Client: Which surface of the target does the binder cover?

Consultant: The target is a BON domain-containing protein from Actinomycetota, possibly a single domain of it. The antibody Fv covers a helix and a neighbouring strand, along with nearby loops. The reported gains, losses and neutral effects are all computed estimates, as are the structures; nothing is measured.

Client: Here is the target: MSDMANTAIDDRASAERVREHADELRAAAHEIGVTDVRLLDNGVVVVHSDDPGYRHVIALVGRARDIVGSYVHVITDDVPAAVGAPPL

And the starting Fv: VH: EVQLVESGGGLVQPGGSLRLSCAASGFTSDRYDDHWVRQAPGKGLEWVASISSNGSYTSYADSVKGRFTISADTSKNTAYLQMNSLRAEDTAVYYCARMDFDYSGDYYTFAFPYWGQGTLVTVSS VL: DIQMTQSPSSLSASVGDRVTITCRASQSVGDYSLAWYQQKPGKAPKLLIYSASRLQSGVPSRFSGSRSGTDFTLTISSLQPEDFATYYCQQYNSGLLWTFGQGTKVELK

Modelled complex:
Amino acid sequence: MSDMANTAIDDRASAERVREHADELRAAAHEIGVTDVRLLDNGVVVVHSDDPGYRHVIALVGRARDIVGSYVHVITDDVPAAVGAPPL
Amino acid sequence: EVQLVESGGGLVQPGGSLRLSCAASGFTSDRYDDHWVRQAPGKGLEWVASISSNGSYTSYADSVKGRFTISADTSKNTAYLQMNSLRAEDTAVYYCARMDFDYSGDYYTFAFPYWGQGTLVTVSS
Amino acid sequence: DIQMTQSPSSLSASVGDRVTITCRASQSVGDYSLAWYQQKPGKAPKLLIYSASRLQSGVPSRFSGSRSGTDFTLTISSLQPEDFATYYCQQYNSGLLWTFGQGTKVELK
Repeated sequence: MSDMANTAIDDRASAERVREHADELRAAAHEIGVTDVRLLDNGVVVVHSDDPGYRHVIALVGRARDIVGSYVHVITDDVPAAVGAPPL
Repeated sequence: EVQLVESGGGLVQPGGSLRLSCAASGFTSDRYDDHWVRQAPGKGLEWVASISSNGSYTSYADSVKGRFTISADTSKNTAYLQMNSLRAEDTAVYYCARMDFDYSGDYYTFAFPYWGQGTLVTVSS
Repeated sequence: DIQMTQSPSSLSASVGDRVTITCRASQSVGDYSLAWYQQKPGKAPKLLIYSASRLQSGVPSRFSGSRSGTDFTLTISSLQPEDFATYYCQQYNSGLLWTFGQGTKVELK
């Protein structure tokens, strides 16, 4: 669903789709070096990262898209949107 | 008002060394990655190296691994590229670029919105 | 590694023309990772489009980006004199590598 004349960002993965791949996502997160993987009801993945830049986020977004088949938004646990995310 | 300024380019013989600097000013966020991108005369852009703002995380193109080292001095808002064992094919304009954090929350700018003017490195006998 | 191949390598066009430049990825890549840059001689590149279709602040609306499969397209709806330049696509992959296309030169016909 991405062949439009005015192409938007890839459709975001639902929380259900993310949960279907939880083991692979946790493994990818471990390999990248992020911890405390959580999932919001809107499908956003929350992680703990000691990287002040974007290296960990960019890496996990890429790996998660390959695993899930659609865009998984990843944020770090130090932003307001991350509050209250339960474990994946 | 934001600015990146490269310095340290020049003429050097093969096997020599240079250190490039990228001084940043006017930026308010402490969440960013800095990058070096080079362009050989008449050629396209080639990414070289990246570093996180606190200096802890680096990555390199295969063409420069083991010869180039990227580093940062956060107290001076400056990134460096130490270039050792220089070769003729390293001749290029070297740009620094910055990827800055966007707090919009819906998507990231995985791209380089900020660039310096470039500094020329010439490796020649 | 993901390779980005731009086409055409160069094109000649007149002011007012619709110009289309394509960047093909060797594998499937996400919109999030694709950007377009403009570069004029002697100047640093300038970001035009990020996330495949999002216009960078300060960039004229005649520039747009889209995707069809593994082909990403930059379109200039009505070419202006200041648009004669070289254009590069850029991709970031999960291996932490940034890759540029080889460039497309847009010249006055």

Consultant: Numbering runs sequentially along each chain, without an antibody scheme. Binder residues carry VH or VL; all others are the target's.

Client: The first trial puts serine in place of VH Gly105 and leucine in place of VL Asp31. What happens?

Consultant: The glycine grazes Arg12 and His73; the aspartate touches Ile9 and Asp10, hydrogen-bonding to the latter's backbone. The pair is predicted to strengthen binding and becomes the parent sequence. The pose shifts, the serine's backbone bonds to His73, and the leucine finds no lasting partner. Removing a negative charge beside Asp10 may help, but the two effects are inseparable here.

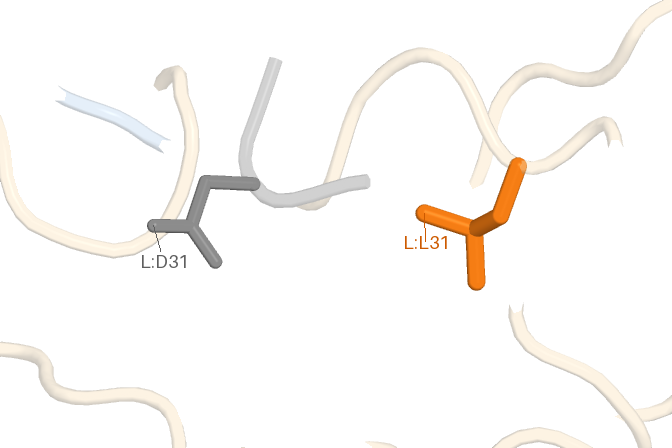
Leucine in place of VL Asp31, with old side chains gray, new ones orange and target residues, where close enough to draw, blue. These views use one predicted model apiece and draw its polar contacts as dashes; a bond that most other predictions lack is treated as absent in the text.

Client: And aspartate in place of VH Asn54?

Consultant: This CDR-H2 asparagine only brushes Gly53. The mutation is predicted to strengthen binding and is carried forward. Aspartate touches no more, but VH Tyr32, VH Asp33 and VH Ser53 gain hydrogen bonds with Tyr54, suggesting an indirect benefit.

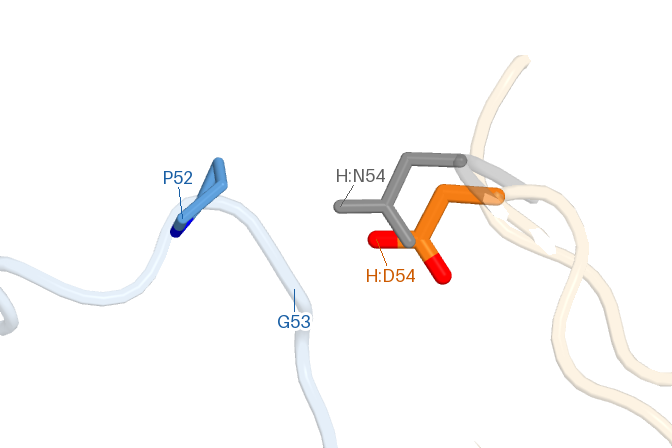
Aspartate in place of VH Asn54, beside Pro52 and Gly53.

Client: What about threonine in place of VH Tyr108, with lysine in place of VL Leu31?

Consultant: The CDR-H3 tyrosine rests against Val57, Val61 and His73. Its backbone hydrogen-bonds to Tyr71, and it also bonds to the Val74 backbone. The leucine skims Arg65. Together the mutations are predicted to weaken binding greatly, leaving no reliable pose. Losing the ring could matter, as could a positive charge near Arg65.

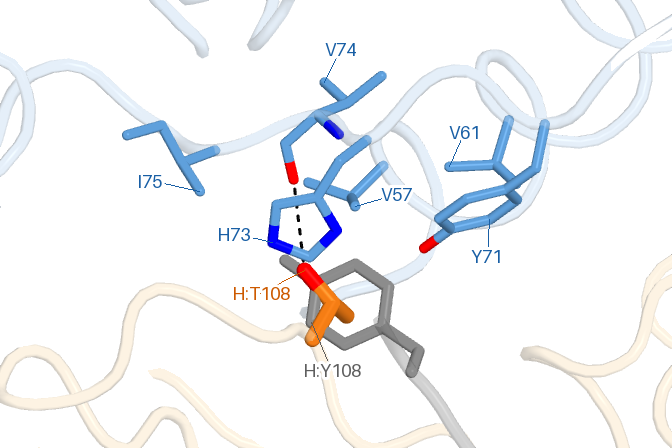
Threonine in place of VH Tyr108, near Val57, Val61 and His73.

Client: Glycine in place of VH Ser53, and leucine in place of VH Tyr107?

Consultant: The serine's backbone bonds to Tyr54; the tyrosine contacts Asp10, Arg12 and Tyr71. This trial is predicted to weaken binding sharply. Glycine makes no stable contact, and leucine keeps only Tyr71. A looser CDR-H2 or the lost packing might be responsible.

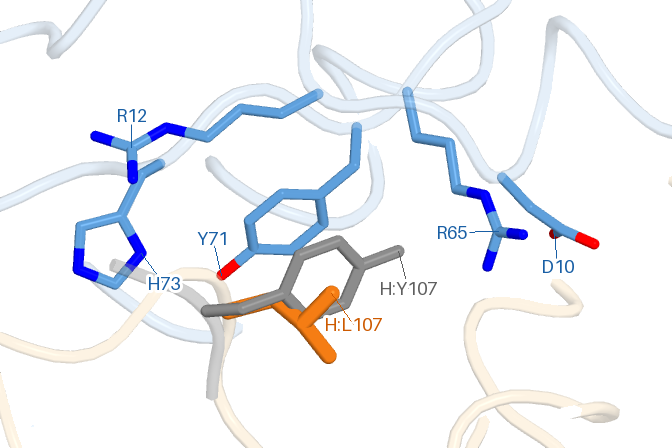
Leucine in place of VH Tyr107, near Asp10, Arg12 and Tyr71.

Client: How does proline in place of VH Tyr108 fare?

Consultant: That tyrosine spans the target's helix and strand. Proline is predicted to weaken binding severely, and the complex cannot be placed with confidence. It lacks both an aromatic ring and a backbone NH, so packing and strand pairing probably both suffer.

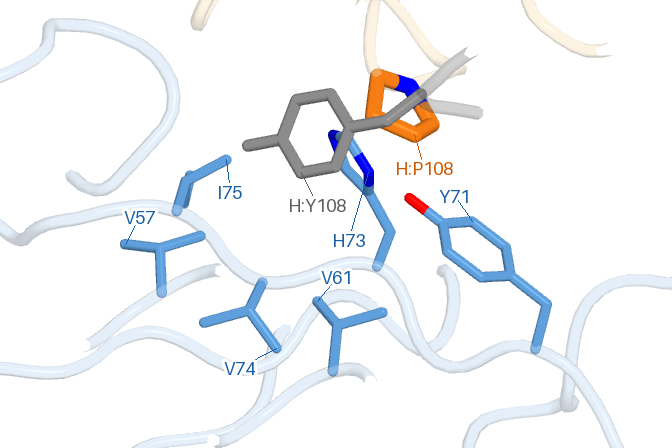
Proline in place of VH Tyr108, near Val57, Tyr71 and His73.

Client: Suppose we put glycine back in place of VH Ser105?

Consultant: The serine's backbone bonds to His73. The reversion is predicted to weaken binding greatly, so serine matters in this parent sequence. Glycine keeps that bond, however; its flexibility may unsettle the loop.

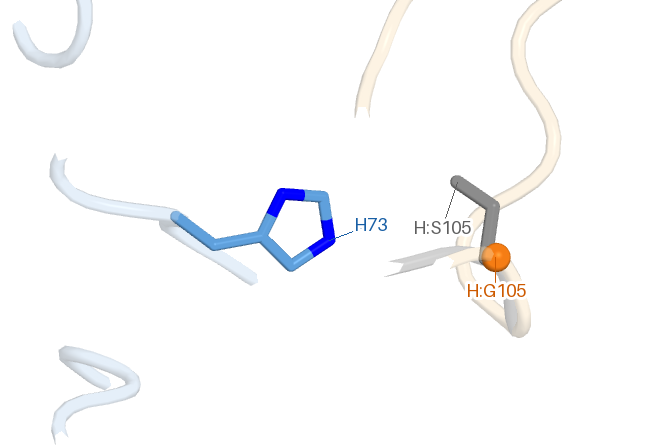
Glycine in place of VH Ser105, beside His73.

Client: And glutamine in place of VH Tyr108?

Consultant: Again the ring on Val57, Val61 and His73 is replaced, which is predicted to weaken binding by a wide margin. Glutamine retains His73 and the backbone bond to Tyr71 but loses both valines and the Val74 bond. A flexible polar chain seems a poor cover for this hydrophobic patch.

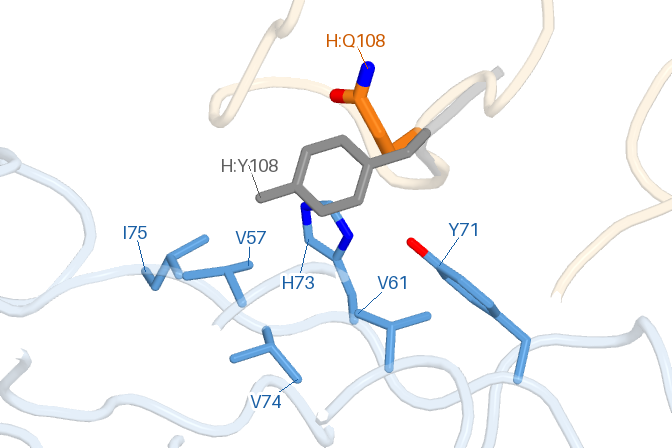
Glutamine in place of VH Tyr108, near Val57, Val61 and His73.

Client: What does tyrosine in place of VH Ser52 do?

Consultant: The serine makes only glancing contact with Tyr54. The larger residue is predicted to weaken binding. It lies against Gly53 and Tyr54, but three hydrogen bonds from neighbouring VH residues to Tyr54 disappear, perhaps through crowding.

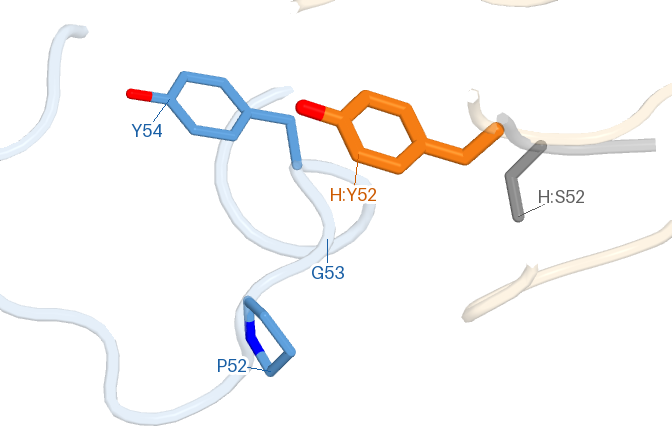
Tyrosine in place of VH Ser52, beside Pro52, Gly53 and Tyr54.

Client: Proline in place of VH Phe110?

Consultant: The phenylalanine covers Ile58 and Val61 on the helix. Replacing it is predicted to weaken binding drastically, and no dependable pose emerges. Proline probably strips away hydrophobic cover and may distort CDR-H3.

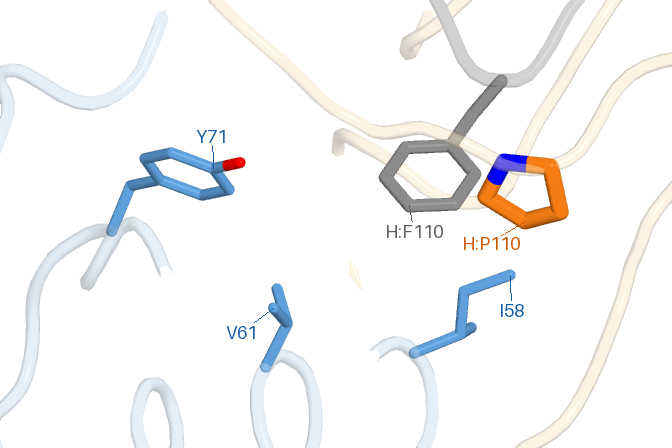
Proline in place of VH Phe110, near Ile58, Val61 and Tyr71.

Client: How about lysine in place of VH Ser56, with phenylalanine in place of VH Tyr108?

Consultant: The serine has no regular partner, while the tyrosine bridges helix and strand. The combination is predicted to weaken binding greatly. Lysine finds no partner either; phenylalanine keeps the packing but loses the Val74 bond. The pose moves and three bonds to Tyr54 go, though neither mutation can be singled out.

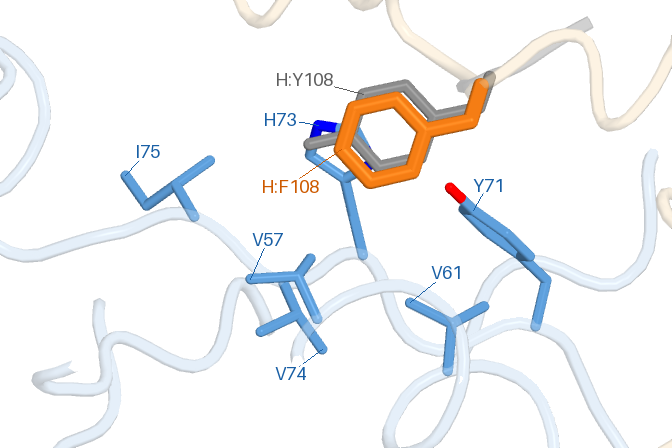
Phenylalanine in place of VH Tyr108, near Val57, His73 and Val74.

Client: And threonine in place of VH Ser105?

Consultant: The serine holds His73 through its backbone. Adding a methyl group is predicted to weaken binding sharply. That bond survives, while VH Tyr107 and VL Arg67 lose contact with Asp10. Since glycine also fares badly, the loop may be sensitive to shape here; the local contact explains neither result.

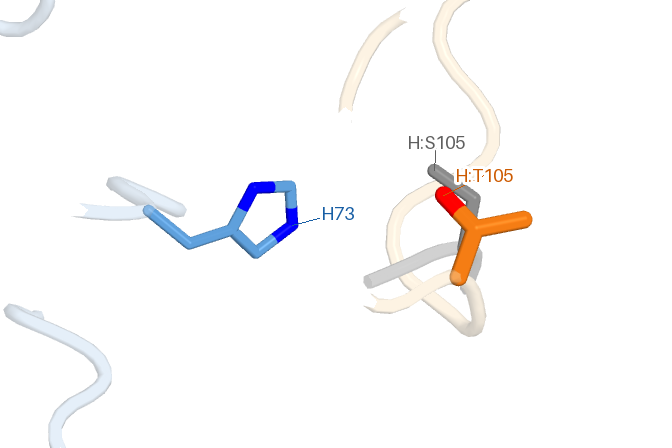
Threonine in place of VH Ser105, beside His73.

Client: What of glutamate in place of VH Arg31, plus leucine in place of VH Tyr108?

Consultant: The CDR-H1 arginine leans on Tyr54, and the tyrosine on the valines and His73. These mutations are predicted to weaken binding severely, with no trustworthy pose. Glutamate might repel nearby Asp78, and leucine lacks the flat ring; either could contribute.

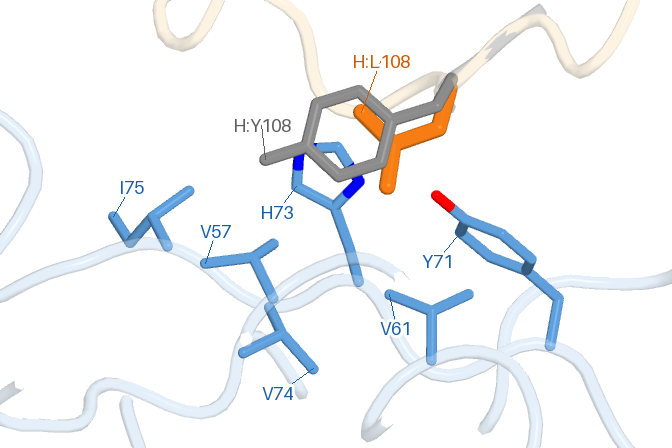
Leucine in place of VH Tyr108, near Val57, Val61 and His73.

Client: Serine in place of VH Arg31, on its own?

Consultant: Shortening this partner of Tyr54 is predicted to weaken binding. Serine still touches Tyr54, so the direct contact explains little. Losing a positive charge near Asp78 is one possible cause.

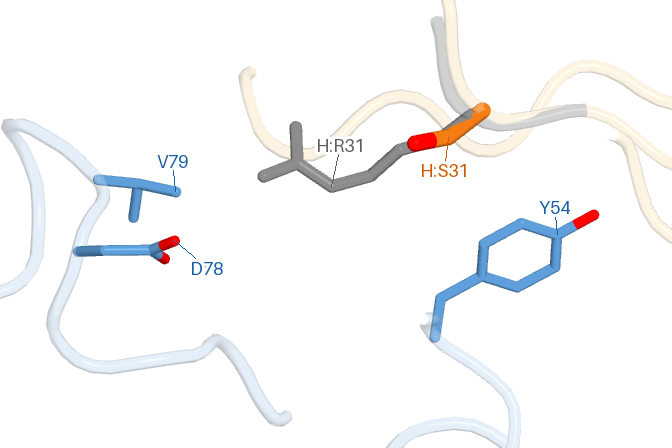
Serine in place of VH Arg31, near Tyr54, Asp78 and Val79.

Client: And prolines in place of both VH Tyr107 and VH Tyr108?

Consultant: The first tyrosine contacts Asp10, Arg12 and Tyr71; the second spans helix and strand. The double mutation is predicted to weaken binding greatly, and the binder's placement becomes uncertain. Proline at VH 108 already does that alone.

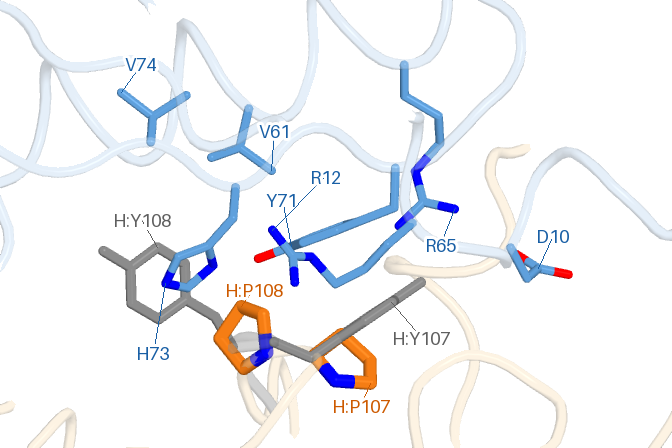
Prolines in place of VH Tyr107 and VH Tyr108, near Arg12, Val61 and Tyr71.

Client: Then proline in place of VH Tyr107 alone?

Consultant: Besides its packing, that tyrosine bonds to the Asp10 backbone. The mutation is predicted to leave binding about unchanged, and the parent sequence stays. Proline keeps only Tyr71, but the pose shifts and VH Asp106 gains a salt bridge with Arg12, which may compensate.

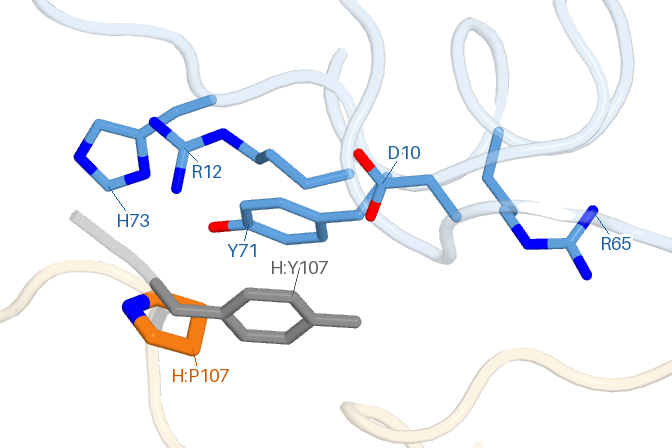
Proline in place of VH Tyr107, near Asp10, Arg12 and Tyr71.

Client: What about phenylalanine in place of both VH Ser53 and VH Tyr108?

Consultant: The serine's backbone bonds to Tyr54; the tyrosine covers the valines and His73 and bonds to Val74. The pair is predicted to strengthen binding and becomes the parent sequence. In a shifted pose, VH Phe53 meets Pro52, while VH Phe108 touches Tyr54, Val57 and His73 and keeps its Tyr71 bond. VH Asp54 also reaches Pro52, and VH Ser56 bonds to the Gly53 backbone. Closer packing on this loop may outweigh the lost hydrogen bonds, though neither mutation is isolated.

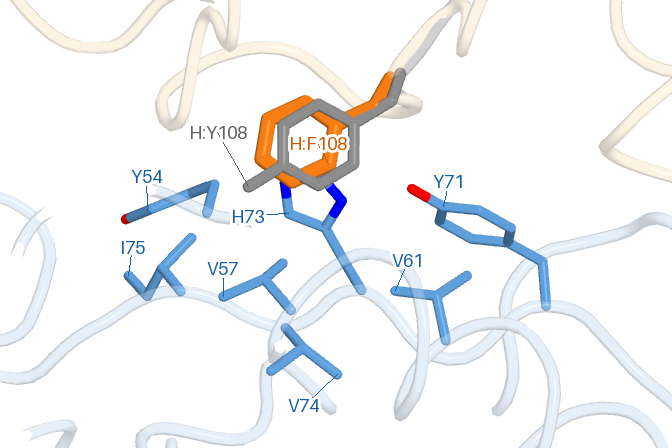
Phenylalanine in place of VH Tyr108, near Tyr54, Val57 and His73.

Client: Tyrosine in place of VH Asp106, with methionine in place of VH Phe108?

Consultant: The aspartate forms a salt bridge with Arg12; the phenylalanine sits on Tyr54, Val57 and His73. This trial is predicted to weaken binding drastically, without a credible pose. It removes a charge pair and a ring, and either loss might matter.

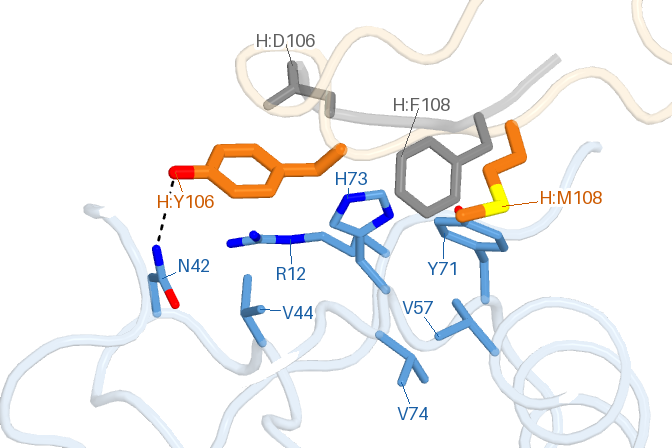
Tyrosine in place of VH Asp106 and methionine in place of VH Phe108, near Arg12, Val57 and His73.

Client: And glycine in place of VH Asp54?

Consultant: The aspartate rests on Pro52. Removing it is predicted to weaken binding greatly. Glycine holds no contact, and VH Ser56 loses its bond to Gly53, suggesting that aspartate helps shape CDR-H2.

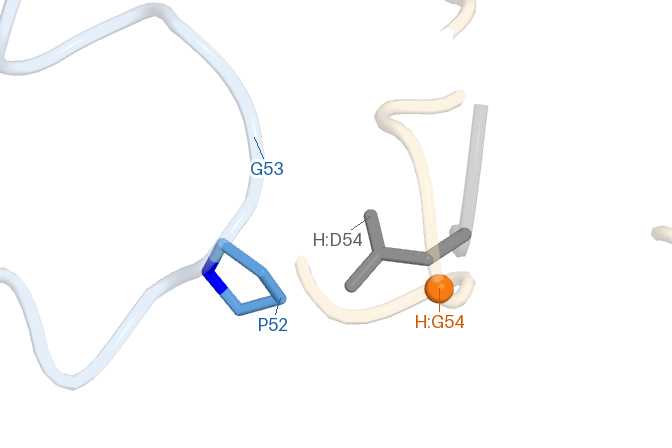
Glycine in place of VH Asp54, beside Pro52 and Gly53.

Client: Which design comes out best overall?

Consultant: The one with VH Phe53, VH Asp54, VH Ser105, VH Phe108 and VL Leu31. It is predicted to bind far more strongly than the start, with a confidently modelled interface. Its sequence is: VH: EVQLVESGGGLVQPGGSLRLSCAASGFTSDRYDDHWVRQAPGKGLEWVASISFDGSYTSYADSVKGRFTISADTSKNTAYLQMNSLRAEDTAVYYCARMDFDYSSDYFTFAFPYWGQGTLVTVSS VL: DIQMTQSPSSLSASVGDRVTITCRASQSVGLYSLAWYQQKPGKAPKLLIYSASRLQSGVPSRFSGSRSGTDFTLTISSLQPEDFATYYCQQYNSGLLWTFGQGTKVELK

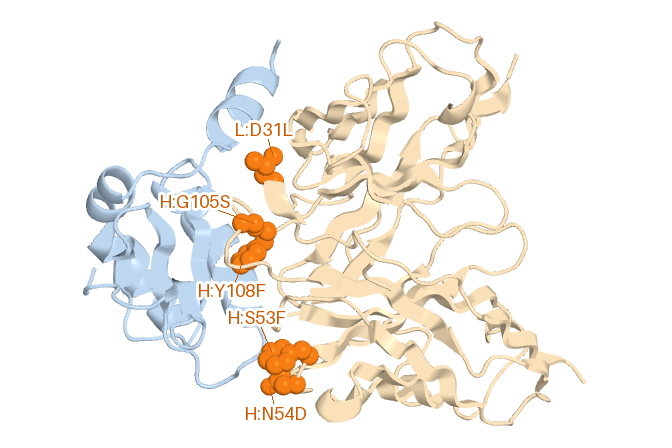
The whole final complex, with the target pale blue, the binder pale orange and the changed side chains as orange spheres.

Client: So what does this target want from a binder?

Consultant: The predictions favor aromatic rings at VH 108, between Val57 and His73, and at VH 110, over Ile58 and Val61, with CDR-H3 backbone bonds to Tyr71 and His73. They prefer serine at VH 105, aspartate at VH 54 and arginine at VH 31, facing Asp78. VH Phe53 on Pro52 and VH Asp106 against Arg12 suit their surroundings, although neither is varied alone. VH 107 tolerates proline. Avoid non-aromatic residues at VH 108, proline at VH 110, a bulky ring at VH 52, glycine at VH 54, and glycine or threonine at VH 105.